# Mutations in a minibinder against a WXG100 family protein

The binder covers a long, largely hydrophobic surface on the helices of a WXG100 family type VII secretion target from Bacilli, from a tryptophan-bearing loop at one end to an N-terminal strand at the other. All structures and binding effects here are computed, and experiments might show otherwise.

Target sequence: MGNVKIDAAKVAEAKKSAVIVEKSLEATHKKCKSVISYVEGASWSGKSRDAFLTFMELIEQYHADVKKNFKKQKKALNALEDYVEDFENTSYSKDVKRL

Starting binder, 65 residues: NSEHAKRRLEFWRSRLERKAERTDDPKDKELLSLMIELLEADLAILNSPEFRDFEENAAEAIEPN

Predicted structure:
């Protein structure tokens, strides 16, 4: 570990990009749900409405799948960040305190 | 994987575009257009420099000096 450097700048940049991407994915998913709710509450009726809601449910499911895949990548990034923190705390705090 | 997600979003976008072309009701066209916009927004995110930068920086965060 001490001979393999974790690039803190790369972690920080990945974290900034992850915030932007996650916010955008969350916003589009919420808008998809809002459209569904709007149609469900409107006075529109009939087979065309039902077909629309069926497609919207499938689209919402695929949007949720895209978010889920991104969250897995974000979890991996958070694990790297925790590893860096543990390394720094172990190396610095332990040496200072034991001296 | 993001490539699989892109292909599925492109499939549904194409299907909705064809349905919008066959639909004459202005209300239905408007709602289909909103669905297409949502799919295009997701595709834009997956194709964005920010998403690419995330994948590259996260993969390179542990490197030999």
């Amino acid at each position: 570990m001490g001979n393999v450097k974790i690039d803190a700048a790369k972690v920080a940049e990945a974290k900034k990009s992850a915030v932007i991407v996650e916010k955008s994915l969350e916003a589009t998913h919420k808008k998809c749900k809002s459209v569904i709710s709007y149609v469900e509450g409107a006075s529109w009726s009939g087979k065309s409405r039902d077909a629309f809601l069926t497609f919207m449910e499938l689209i919402e499911q695929y949007h949720a799948d895209v978010k889920k895949n991104f969250k897995k990548q974000k979890k991996a990034l958070n694990a790297l960040e925790d590893y860096v923190e543990d390394f720094e705390n172990t190396s610095y705090s332990k040496d200072v305190k034991r001296l | 994987n993001s490539e699989h997600a892109k292909r599925r979003l492109e499939f549904w976008r194409s299907r909705l575009e064809r349905k919008a072309e066959r639909t004459d009701d202005p209300k239905d066209k408007e709602l289909l257009s909103l669905m297409i916009e949502l799919l295009e927004a997701d595709l834009a995110i997956l194709n964005s420099p920010e998403f690419r930068d995330f994948e590259e920086n996260a993969a390179e965060a542990i490197e030999p000096n």

The binder's first helix lies against target F55, I59 and Y62, and its second runs from target W44 to S24. Its third helix covers target A14, A18 and F70, and a short strand then pairs with target K5. Each variant is made from the running best, initially this design, and compared with it. All mutations are in the binder.

## L39V/F54D

Binder L39 rests on target I59, while F54 sits among target A14, A18, F70, Q73 and L77. The predicted consequence of L39V/F54D is far worse binding.

No reliable pose emerges. Placing a carboxylate in a mostly nonpolar pocket is a plausible cause, although the shorter valine may contribute.

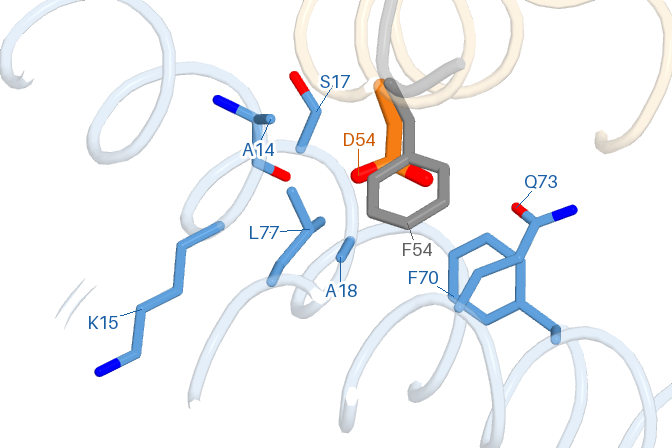
F54D, with the old side chain in gray, the new in orange and target residues including A14, A18, F70 and Q73 in blue. Dashes in these pictures mark polar contacts in a single prediction; the text counts only contacts that most of the models share.

## L31A/N65Q

Binder L31 contacts target V39, W44 and F52, and the terminal N65 grazes target K5. Put simply, L31A/N65Q is predicted to make the binder stick far more tightly, and it becomes the running best.

A31 retains only target F52, and Q65 has no steady partner. Elsewhere, binder L9 gains target Y62 and binder M35 gains target I59, while binder K19 leaves target F55. A smaller residue at 31 may let the helices settle better, though neither mutation is tested alone.

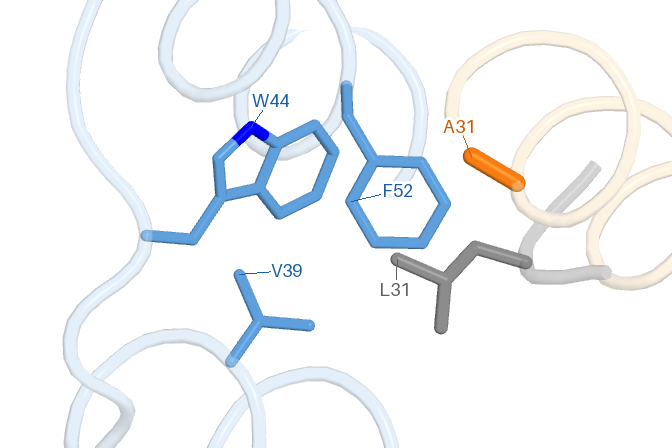
L31A beside target V39, W44 and F52.

## D42A/I45T

Binder D42 hydrogen-bonds to target T28 and H63, and I45 lies on target S24 and L25. Carrying D42A/I45T, the binder is expected to attach far less firmly.

It can no longer be placed with confidence. Alanine cannot form those hydrogen bonds and threonine offers less nonpolar surface, so either change could loosen the second helix.

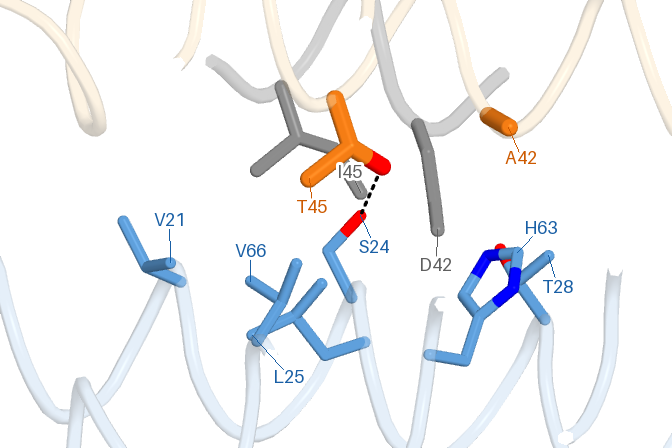
D42A and I45T with target S24, L25, T28 and H63.

## M35A/F54Y

Binder M35 touches target F52, F55, M56 and I59, and F54 touches target A14, A18, F70 and Q73. Relative to the running best, M35A/F54Y strengthens the modelled association, and both mutations are carried forward.

Y54 keeps the ring's contacts and adds a hydrogen bond to target Q73. A35 touches only target F52, and binder D28 gains a hydrogen bond to target W44. The benefit could come from the added hydroxyl, reduced bulk at 35, or both.

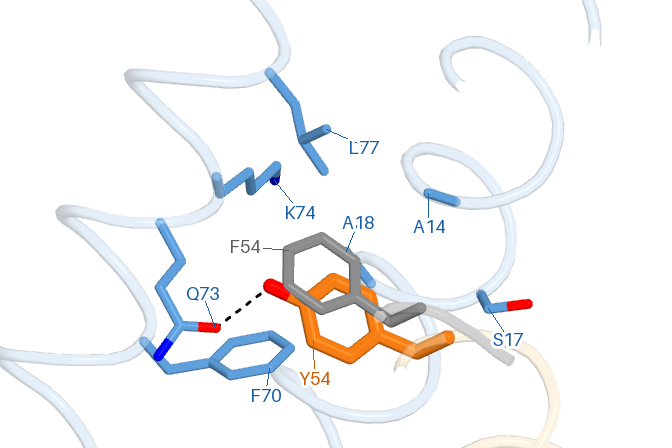
F54Y among target A14, A18, F70 and Q73.

## K27G/E63G

Binder K27 brushes target S43, and E63 pairs with the backbone of target K5. Taken alone, K27G/E63G is predicted to bind about as tightly as the running best, which stays in place.

G27 lies marginally against target Y38. G63 preserves the strand hydrogen bond, which needs no side chain.

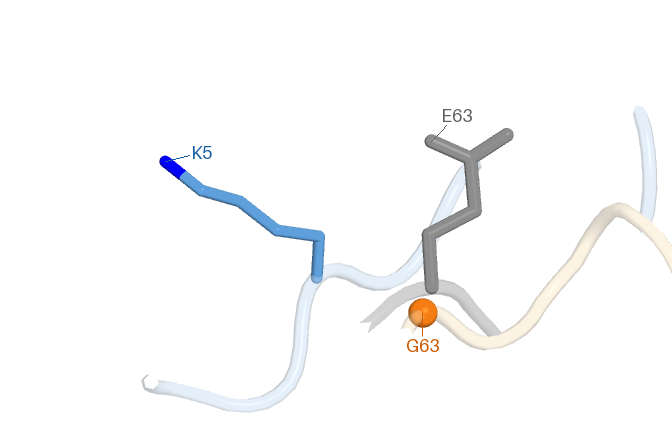
E63G beside target K5.

## E37D/E63G

Binder E37 forms a salt bridge with target K31, and E63 has its backbone bond to target K5. With E37D/E63G, the binder is computed to bind much as before, and the running best stands.

The shorter D37 scarcely reaches target K31, while G63 stays paired. The salt bridge appears to add little.

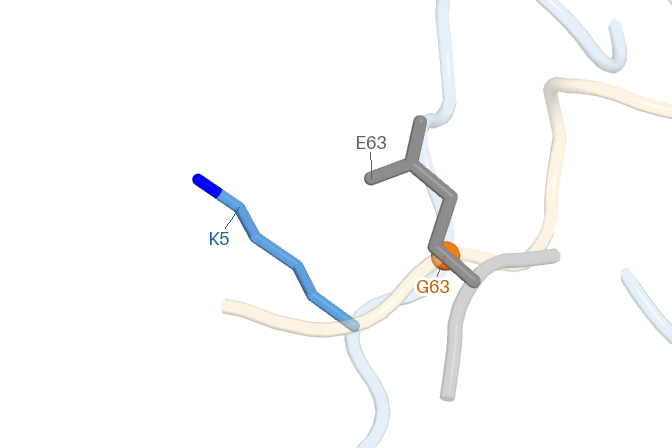
E63G next to target K5.

## L9W/Y54L

Binder L9 leans on target Y62, and Y54 fills the pocket at target A14, A18, F70 and Q73. For L9W/Y54L, the prediction is that binding worsens sharply.

L54 loses both the packing and the hydrogen bond with target Q73. W9 reaches target I59 and Y62, while binder W12 loses that tyrosine. An underfilled pocket and crowding at the first helix are both possible explanations.

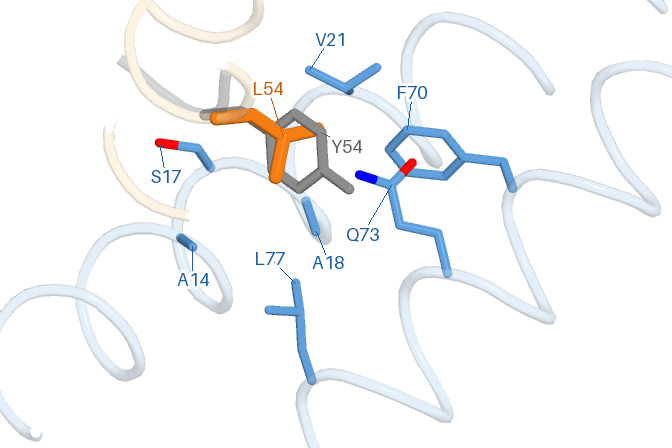
Y54L among target A14, A18, F70 and Q73.

## L32F/E63P

Binder L32 contacts target F52, and E63 bonds to the main chain of target K5. In short, L32F/E63P leaves predicted binding about the same and is not kept.

F32 still meets target F52. Proline has no amide hydrogen, and the bond to target K5 disappears, as does that between binder Q65 and target N3. The end of the strand seems able to loosen at little cost.

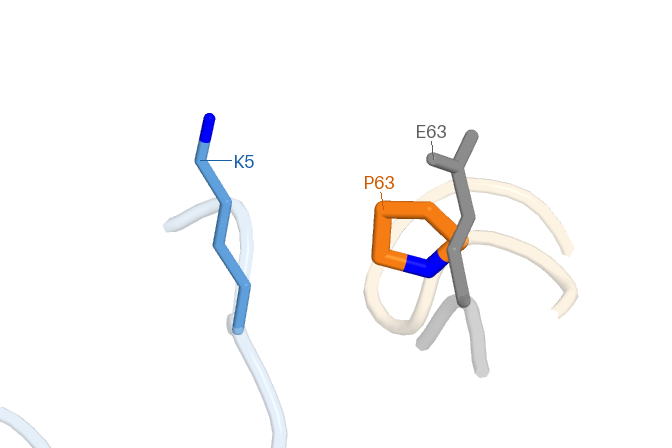
E63P beside target K5.

## L16F/D28A

Binder L16 touches target F55, while D28 lies against target W44 and hydrogen-bonds to it. Carrying L16F/D28A, the binder is expected to attach more firmly, and it becomes the running best.

F16 spreads over target F52, F55, M56 and I59, the patch that binder M35 once covered, and binder R15 gains target F55. A28 stays against target W44 without the hydrogen bond. Fuller hydrophobic coverage is a likely reason, though the two mutations are not separated.

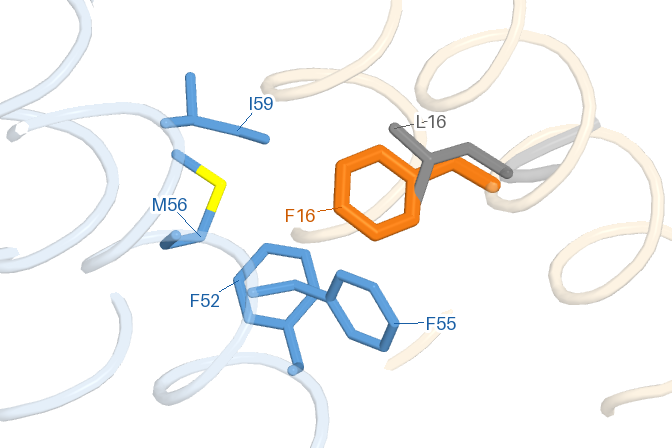
L16F against target F52, F55, M56 and I59.

## A41S/E63S

Binder A41 only skims target T28, and E63 pairs with target K5. A41S/E63S does not appreciably alter the modelled association, so the running best is retained.

S41 makes glancing contact with target T28 and K31, and S63 keeps the backbone bond. Neither hydroxyl appears to find a useful partner.

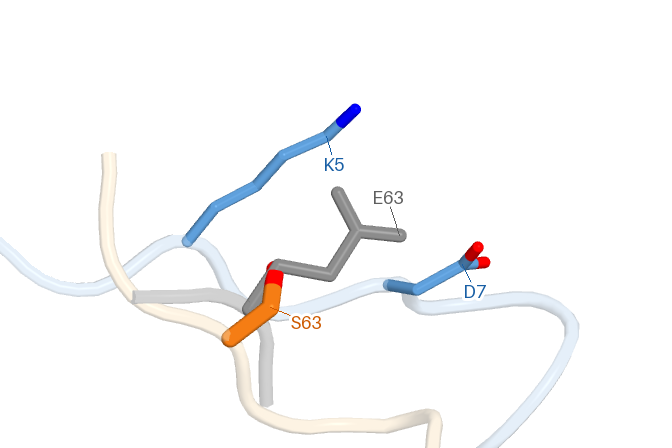
E63S near target K5 and D7.

## L46F/E50T

Binder L46 grazes target Y62, and E50 rests on target I20. By prediction, L46F/E50T may well bind as tightly as the running best, which it does not replace.

F46 only skirts target L25, Y62 and V66, whereas T50 contacts target S17 and I20. Binder L39 loses target I59, so small gains and losses may cancel.

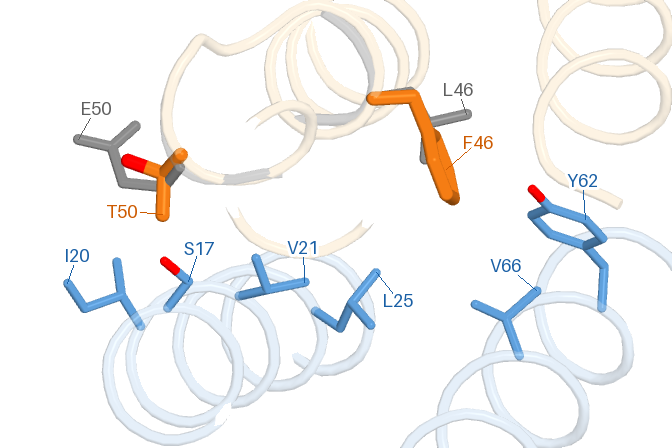
L46F and E50T with target S17, I20, L25, Y62 and V66.

## D53S/P64L

Binder D53 is just within reach of target S17, as P64 is of target N3 and V4. Once D53S/P64L is introduced, computed binding is much as before, and the pair is set aside.

S53 hydrogen-bonds to target S17, and L64 meets target V4 as binder Q65 loses it. The new bond may do little more than replace one to water.

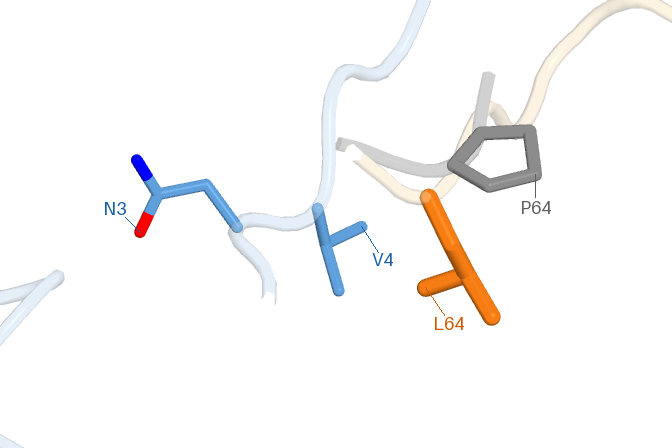
P64L beside target N3 and V4.

## R8F/E37M

Binder R8 lightly touches target Y62, and E37 pairs its charge with target K31. The predicted consequence of R8F/E37M is that binding holds, leaving the running best unchanged.

F8 lies on target I59 and Y62, but binder L39 and W12 respectively lose those partners, suggesting an exchange of contacts. M37 has no stable contact, again implying a dispensable salt bridge.

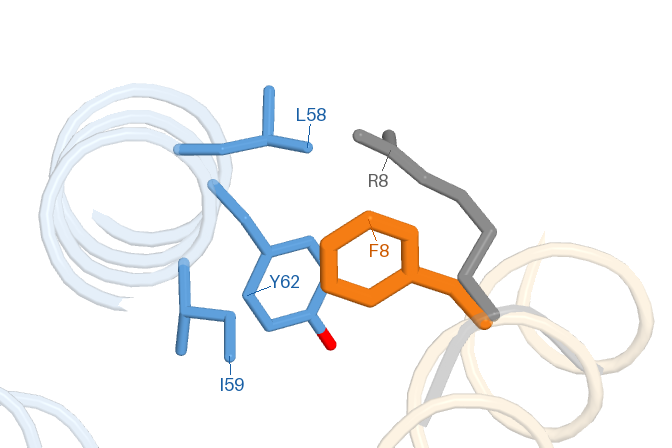
R8F with target L58, I59 and Y62.

## K27L/L38M

Binder K27 now lies along target S43 and W44, and L38 contacts target T28, K31, C32 and H63. Put simply, the K27L/L38M binder is predicted to stick about as before, and it is not carried forward.

L27 keeps both loop contacts, while M38 trades target T28 for M56 and I59. A flexible hydrophobic residue of similar size seems to serve equally well at 38.

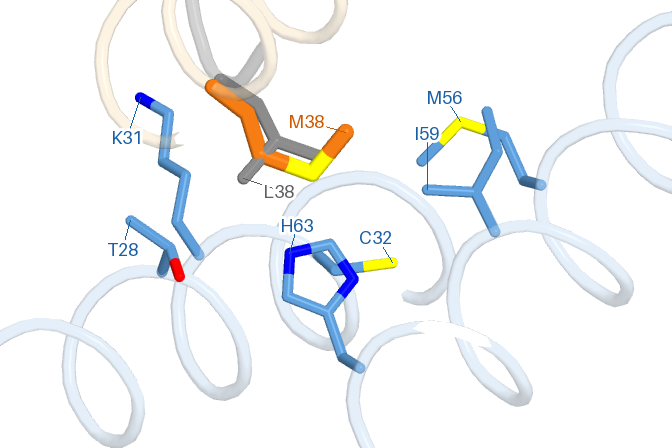
L38M among target K31, C32, M56, I59 and H63.

## E63N/Q65D

Binder E63 pairs with target K5, while Q65 bonds to the backbone of target N3 and touches target N3, V4 and K5. Carrying E63N/Q65D, the binder is expected to attach with similar firmness, and the running best stands.

N63 preserves the pairing, but D65 merely rests on target N3. The terminal contacts appear to matter little.

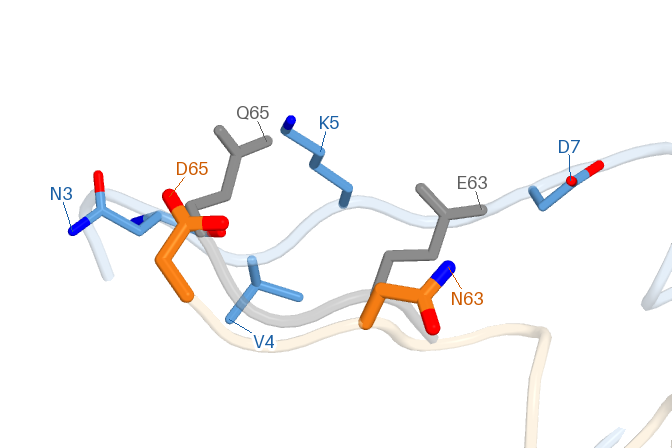
E63N and Q65D along target N3, V4, K5 and D7.

## A35R/I45Y

Binder A35 touches target F52, and I45 sits on target S24 and L25. Relative to the running best, A35R/I45Y greatly weakens the modelled association.

R35 extends over target F55, M56 and I59, and Y45 shifts to target V21 and L25. Binder W12 loses target F55 and I59, and binder L9 loses target Y62. A long, charged side chain in this hydrophobic patch probably disturbs the first helix, although the bulky tyrosine may share responsibility.

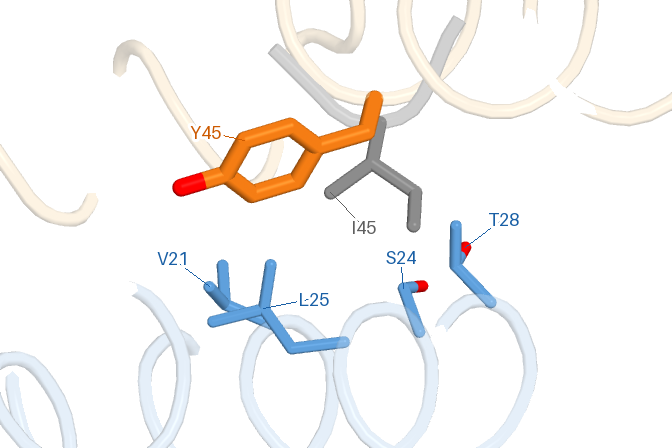
I45Y with target V21, S24, L25 and T28.

## L9E/F51I

Binder L9 contacts target Y62, and F51 contacts target V21. Taken alone, L9E/F51I is predicted to bind about as tightly as the running best and is not kept.

I51 still covers target V21, so a ring seems unnecessary there. E9 largely withdraws from target Y62, but binder R8 moves in and may compensate.

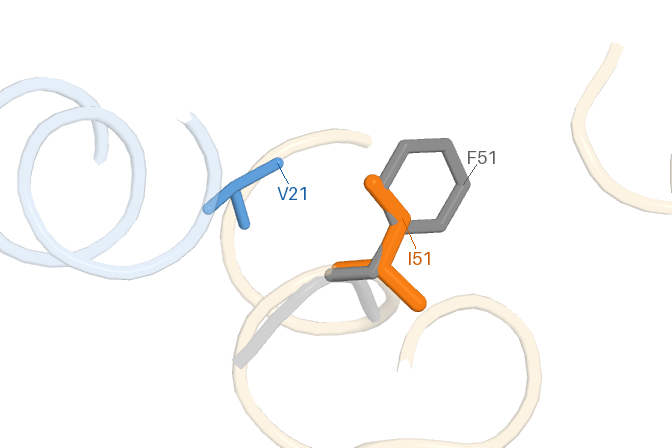
F51I beside target V21.

## K27F/E63S

Binder K27 rests on target S43 and W44, and E63 pairs with target K5. With K27F/E63S in place, computed binding is essentially unchanged, and the running best remains.

F27 touches target W44, and S63 maintains the backbone bond. The ring apparently offers the loop no more than lysine's aliphatic stem does.

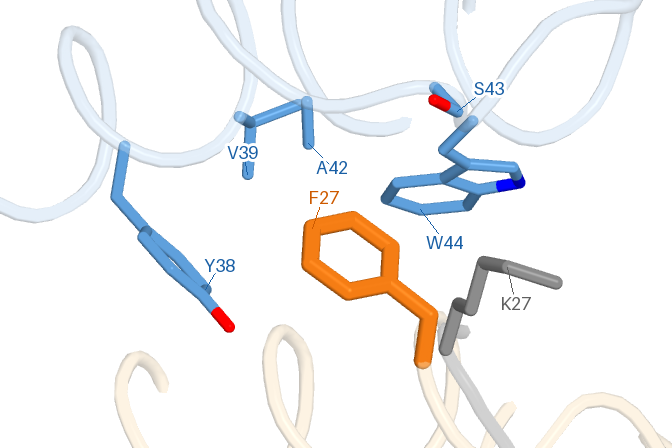
K27F near target Y38, S43 and W44.

## L39Y/Q65D

Binder L39 sits on target I59, and Q65 lies along target N3, V4 and K5. For L39Y/Q65D, the prediction is that binding worsens.

Y39 only brushes target F55 and M56, and D65 has no lasting contact. Binder L9 and W12 both lose target Y62. Because Q65D is tolerated alongside E63N, a poor fit of the larger tyrosine is the likelier cause.

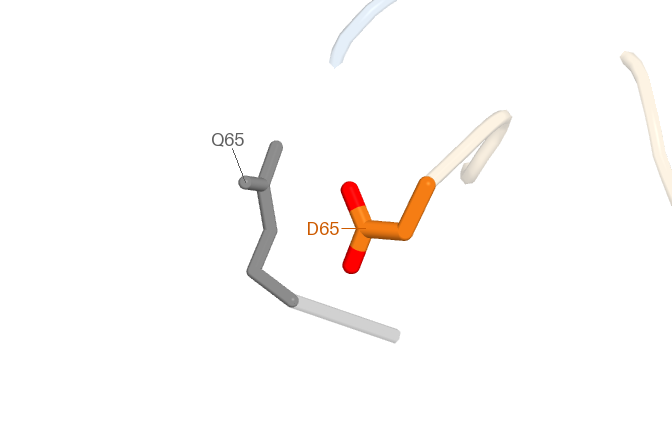
Q65D, with the old binder laid onto the new pose and no target residue close enough to draw.

## What this target wants from a binder

The best design overall carries L16F/D28A/L31A/M35A/F54Y/N65Q. It has a confidently modelled interface and is predicted to bind far better than the start.

Final binder: NSEHAKRRLEFWRSRFERKAERTDDPKAKEALSLAIELLEADLAILNSPEFRDYEENAAEAIEPQ

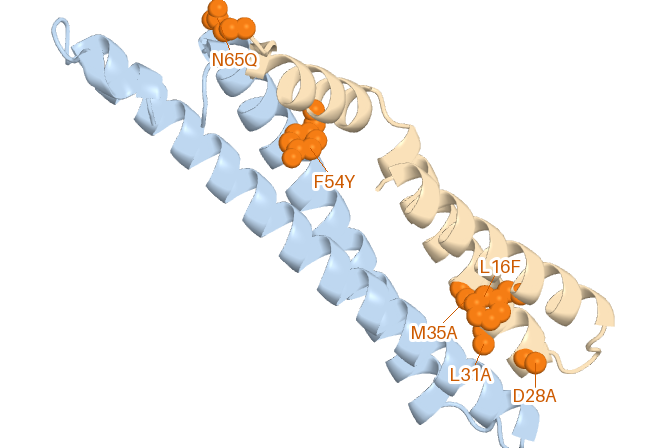
The final complex, with the target in pale blue, the binder in pale orange and side chains that differ from the start as orange spheres.

The predictions favor aromatic residues at binder positions 12 and 16 over the hydrophobic patch around target F55 and I59, together with alanines at binder 28, 31 and 35 facing target W44 and F52. Mid-interface, they favor retaining binder L39, D42 for its hydrogen bonds to target T28 and H63, and I45 against target S24 and L25. At binder 54 they favor an aromatic ring, with tyrosine also able to bond to target Q73. Because the mutations come in pairs and W12 is never varied, these individual preferences are inferences.

The changes to avoid are those found in variants with weaker predicted binding: arginine at 35, valine or tyrosine at 39, alanine at 42, threonine or tyrosine at 45, aspartate or leucine at 54, and possibly tryptophan at 9. Binder positions 27, 37 and 63 accept varied side chains with little predicted effect.